Side chain swaps in a minibinder against a CBS domain-containing protein

A phenylalanine on a helix of the target, a CBS domain-containing protein from Rhodospirillales, sits among nonpolar side chains of this 64-residue minibinder. Nearby, a target strand pairs with two binder strands. All structures here are computed, and every change in binding is a prediction rather than a measurement.

Target sequence: MPLFSRIVRIGYSLAHNNQTPGDSMKRKLVPDVVKAQELILVPEDTSVATVSKMMADKNIGAVLVVDHGALIGIVTERDLNNKVLSKDLDPSAVEVGAVMTRNPDSLPPDADAVDALKLMHDKHYRHLPITQGKRAVGIVSIRDLFKVAYEHMMAERAEA

Starting binder: GPTSIIVDLLVDEQDRITLVRVATRERQYFADLDAMIDGLPPDEVLIILLGLLAGRYEHLPVNQ

The first candidate combines D12E, D34E, L40A and L53I, and is predicted to bind more weakly than the start. Binder Asp34 originally forms a salt bridge with target Arg143, and binder Leu53 rests against target Met25 and Ala149. The other two positions hardly reach the target. The variant cannot be placed reliably, and no single swap can be blamed.

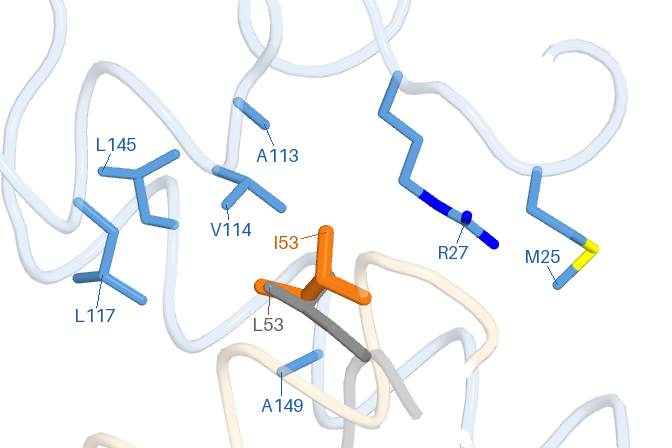
L53I, with the old side chain gray, the new one orange and target residues, including Met25 and Ala149, blue. Here and below, any dashes link polar atoms that lie close in one sampled model; some don't hold up in repeat predictions, and the text doesn't count them.

With L9I, V11R, I37M and I48Q together, predicted binding is far weaker. Binder Leu9 and Val11 pair with the target strand, while binder Ile37 lies against that phenylalanine, target Phe146, and binder Ile48 grazes it. Altered shapes and added polarity may disturb both regions.

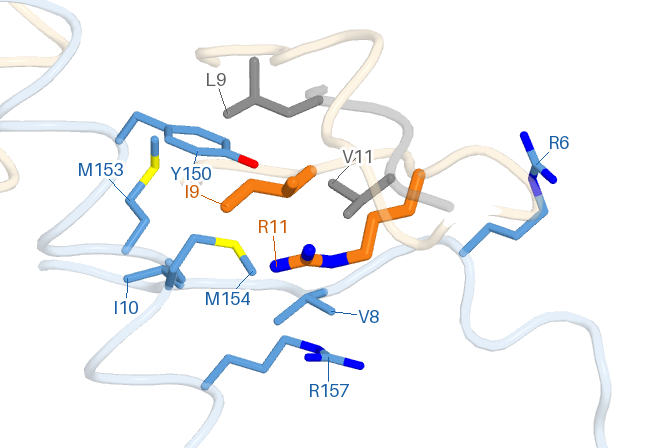
V11R and L9I near target Arg6, Val8, Ile10 and Tyr150.

D15Y is predicted to bind about as tightly as the start. This binder loop residue trades a salt bridge with target Arg6 for packing against target Arg6 and Val8, and keeps its backbone hydrogen bond to target Tyr150. The exchange seems roughly even, and the swap is not kept.

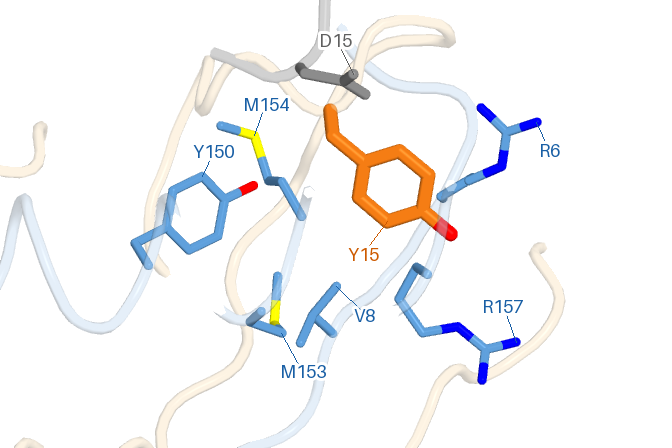
D15Y beside target Arg6, Val8, Tyr150 and Met154.

A candidate carrying L9M, E13F, M36W and L46Q is predicted to bind far more weakly. Binder Leu9 and Met36 both start against target Phe146, binder Leu46 meets target Leu117 and His121, and binder Glu13 is peripheral. Several nonpolar contacts are altered at once, so the cause stays unresolved.

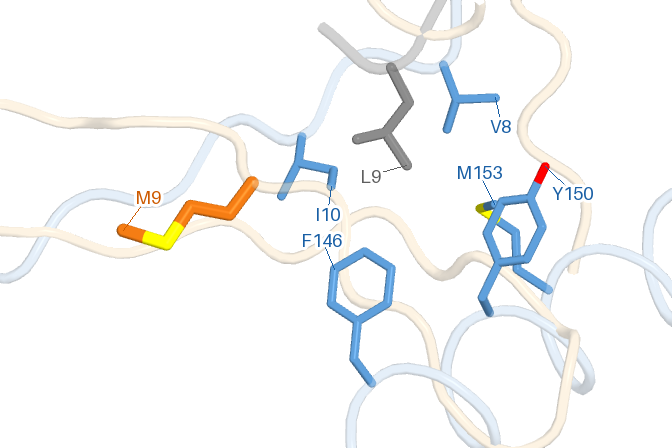
L9M overlaid on the earlier pose, with target Val8, Ile10, Phe146 and Tyr150.

L9E alone also makes predicted binding much weaker. The leucine, on the binder's first strand, sits among target Val8, Ile10, Phe146 and Tyr150. No dependable model shows where glutamate goes, but burying a charge in this greasy pocket is probably costly.

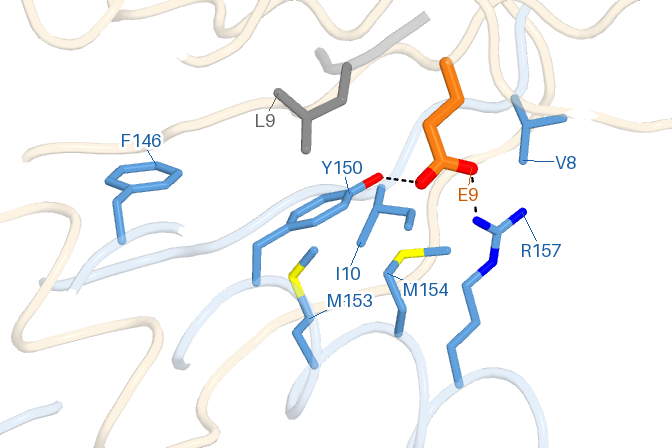
L9E with target Val8, Ile10, Phe146 and Tyr150.

The L33D candidate is predicted to bind more weakly. Leu33, on the binder's first helix, leans on target Phe146, and a short, charged aspartate is presumably a poor cover for an aromatic ring.

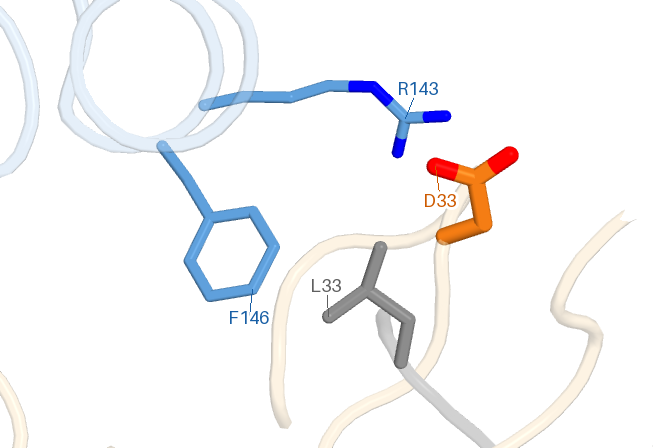
L33D overlaid on the earlier pose, near target Arg143 and Phe146.

For I5N, the prediction is far weaker binding. Binder Ile5 only brushes target Ile10, Gly11 and Tyr12, so its contacts do not explain so large a loss. Asparagine favors strands less than isoleucine does and might unsettle the binder's first strand.

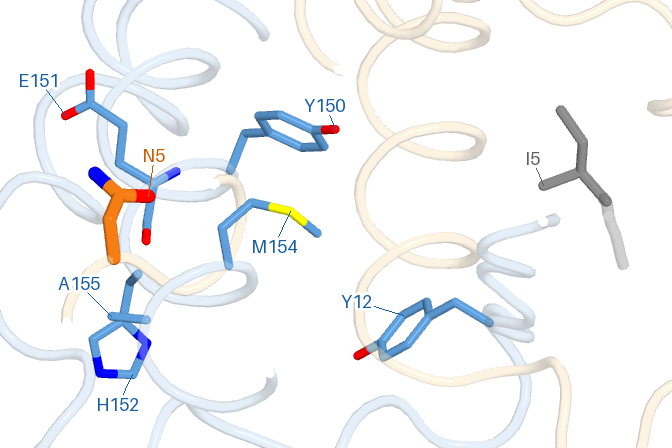
I5N overlaid on the earlier pose, with target residues including Tyr12 and Tyr150.

L52I is predicted to bind more weakly. From the binder's second helix, Leu52 reaches target Ile10, Phe146 and Ala149. Isoleucine is just as greasy but branches closer to the backbone, which suggests that shape matters here.

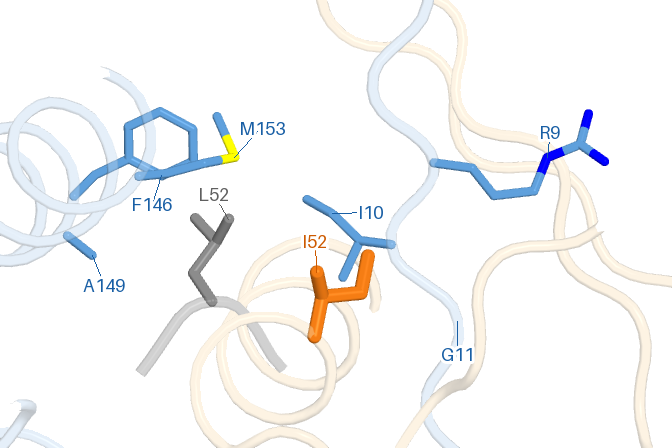
L52I overlaid on the earlier pose, among target Ile10, Phe146 and Ala149.

The I37F swap weakens predicted binding too. Binder Ile37 touches target Phe146, and its backbone hydrogen bonds to target Arg126. A rigid ring may not fit that space, although there is no trustworthy structure of the variant to check.

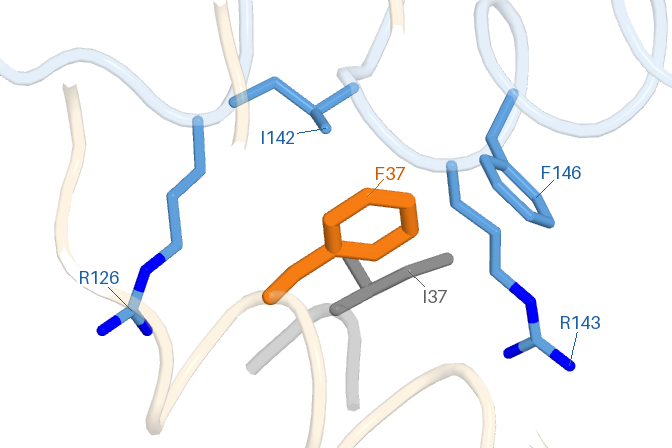
I37F near target Arg126, Ile142, Arg143 and Phe146.

D8Y is predicted to bind far more tightly. Binder Asp8 lies against target Ile7 and forms a salt bridge with target Arg9. Tyrosine gives up the bridge and covers target Phe4 and Ile7, so nonpolar contact seems worth more on this stretch of strand. Elsewhere, binder Ile48 and Leu49 gain contact with target Phe146 and Ile142 respectively, and binder Arg21 no longer sits near the like charge of target Arg9. This becomes the best design so far, and D8Y carries forward.

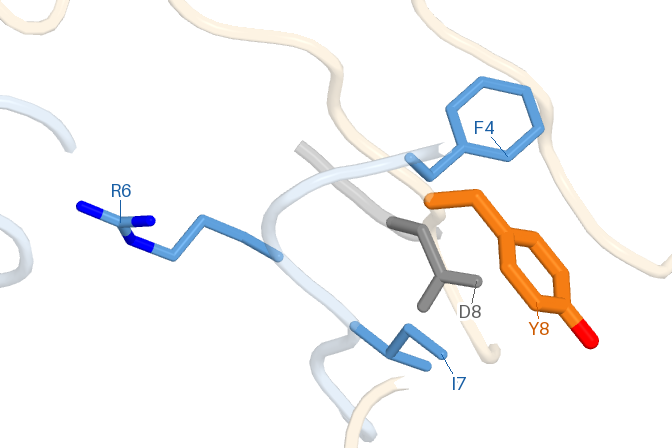
D8Y with target Phe4, Arg6 and Ile7, the old binder overlaid on the new pose.

On that background, Y8Q, D15S, D34E and I48K give far weaker predicted binding. The swaps remove the new ring, alter the salt bridge partners of target Arg6 and Arg143, and put a charge where binder Ile48 meets target Phe146. Any of these could contribute.

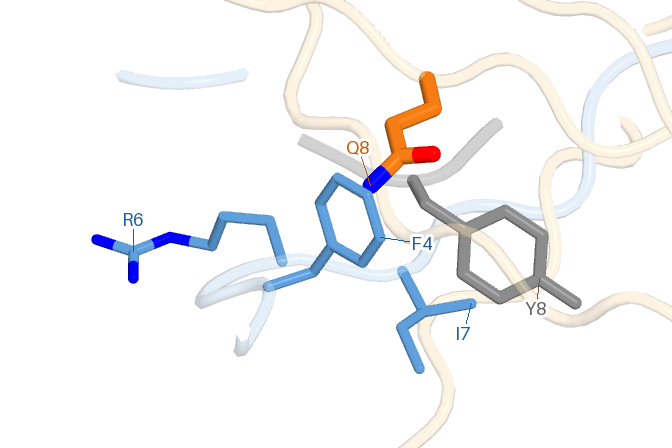
Y8Q overlaid on the earlier pose, beside target Phe4, Arg6 and Ile7.

E58K is predicted to bind much more weakly. In the best design so far, binder Glu58 holds target Arg9 through both backbone pairing and a salt bridge. Lysine would likely turn that attraction between charges into repulsion.

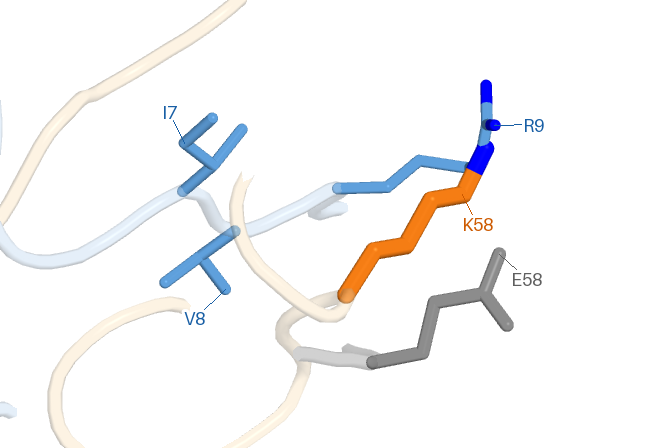
E58K overlaid on the earlier pose, next to target Ile7, Val8 and Arg9.

The candidate with L46M, I47L, L52M and A54N is predicted to bind more tightly. All four sit on the binder's second helix. Met46 keeps the contacts with target Leu117 and His121, and Leu47 picks up target Leu14. The flexible Met52 retains target Ile10, Phe146 and Met153 while adding Ala149 and Tyr150. Binder Asn54 hydrogen bonds to target Tyr12, which alanine scarcely reached. Fuller packing and the new polar contact are both plausible causes, but neither is tested alone. All four swaps join the best design so far.

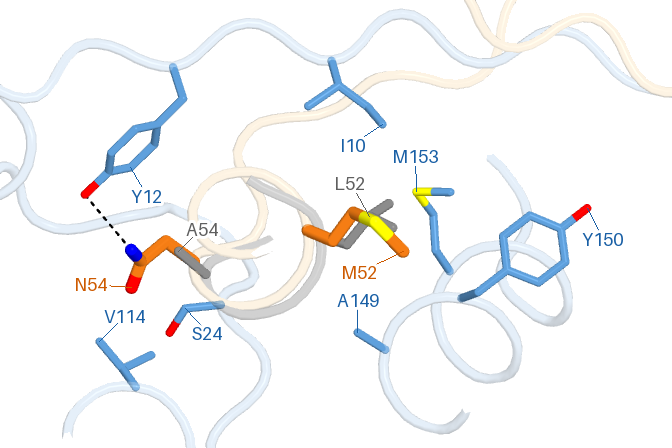
L52M and A54N with target Ile10, Tyr12, Ala149, Tyr150 and Met153.

Adding I48Y leaves predicted binding far weaker. Binder Ile48 sits against target Phe146, where a larger ring with a hydroxyl probably lacks room.

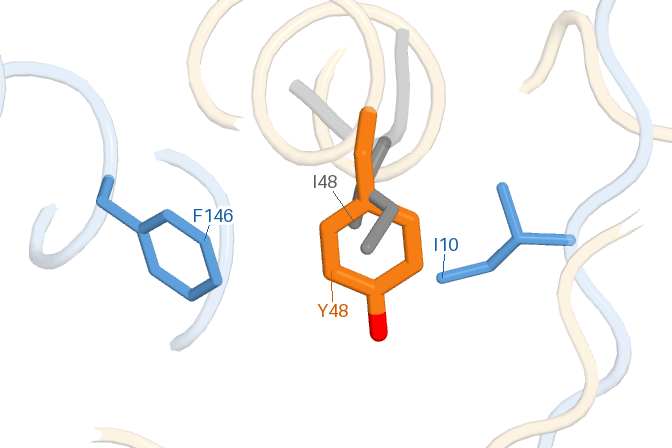
I48Y overlaid on the earlier pose, by target Ile10 and Phe146.

Y57D is likewise predicted to bind far more weakly. Binder Tyr57 spreads over target Val8, Ile10 and Met153 and hydrogen bonds to target Glu156. Aspartate keeps no consistent contact with the target. It lacks the ring's surface and may also be repelled by that glutamate.

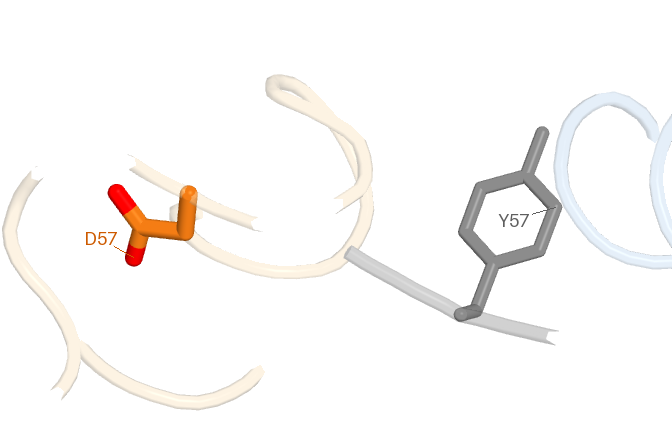
Y57D, the old binder overlaid on the new pose, with no target residue close enough to draw.

With L53A, the design is predicted to bind more tightly. Binder Leu53 at this stage contacts target Ala113, Val114 and Ala149. Alanine instead touches target Met25 and makes a backbone hydrogen bond with target Gly22, perhaps because a smaller side chain lets that segment approach. Binder Met46 also gains target Met120, while binder Leu33 loses target Phe146. L53A is kept in the best design so far.

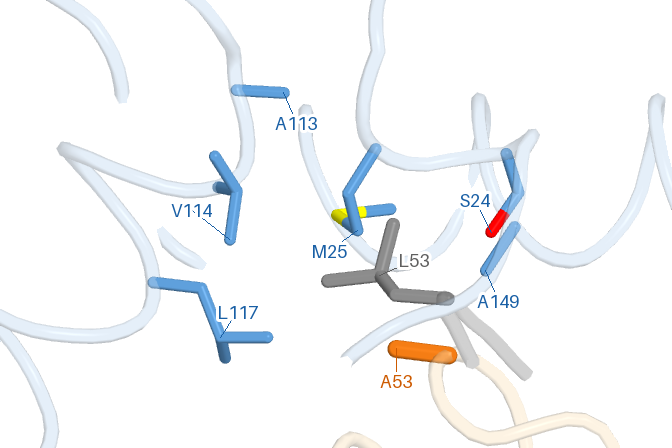
L53A among target Met25, Ala113, Val114 and Ala149.

Combining M36I, G51V, M52L and N54V gives a candidate predicted to bind far more weakly. Valine cannot make the side chain hydrogen bond from binder Asn54 to target Tyr12, and both methionines being replaced touch target Phe146. G51V adds bulk close to target Ile10 and Tyr12. The bound arrangement is uncertain, and these effects cannot be separated.

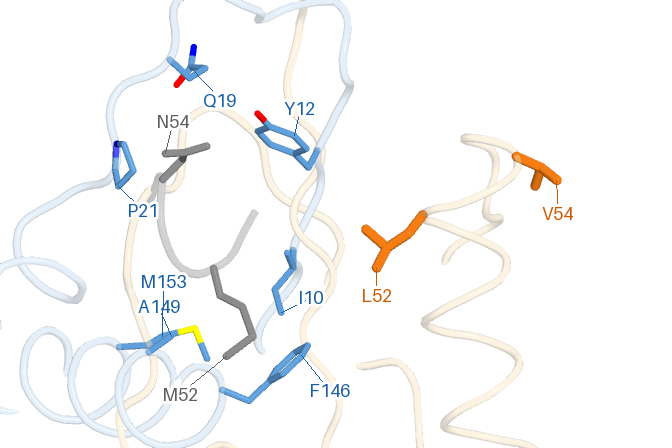
M52L and N54V overlaid on the earlier pose, with target Ile10, Tyr12, Phe146 and Met153.

The best design overall carries D8Y, L46M, I47L, L52M, L53A and A54N. It is predicted to bind far more tightly than the start, and its interface is modelled with confidence.

Final binder: GPTSIIVYLLVDEQDRITLVRVATRERQYFADLDAMIDGLPPDEVMLILLGMANGRYEHLPVNQ

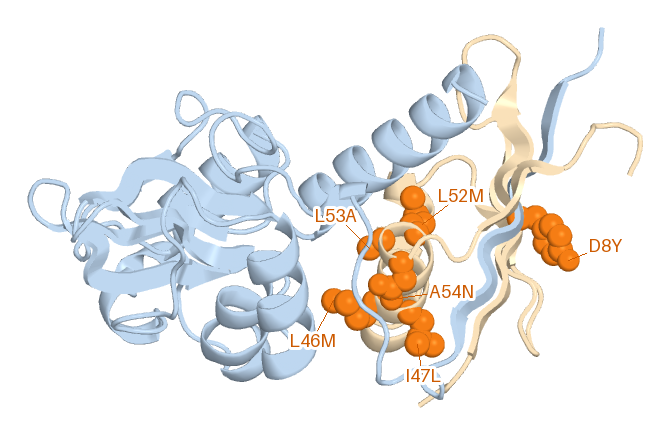
The whole final complex, target pale blue and binder pale orange, with side chains that differ from the start as orange spheres.

The predictions favor a binder that pairs with the target strand along both edges and covers its nonpolar side chains. On the binder, that means tyrosine at 8 over target Ile7, leucine at 9 against target Val8, Ile10 and Tyr150, and tyrosine at 57 reaching target Met153 and Glu156. Glutamate is preferred to lysine at binder position 58, beside target Arg9. Binder position 15 accepts aspartate or tyrosine, while position 5 prefers isoleucine to asparagine.

Around target Phe146, the predictions favor nonpolar side chains without rings: binder Leu33, Ile37, Ile48 and Met52. Binder position 53 does well with a small alanine, and Asn54 offers a hydrogen bond to target Tyr12, though Met52 and Asn54 are supported only as part of a group. The changes to avoid in the binder are negative charge at 9, 33 or 57, positive charge at 58, aromatic bulk at 37 or 48, and branching next to the backbone at 52.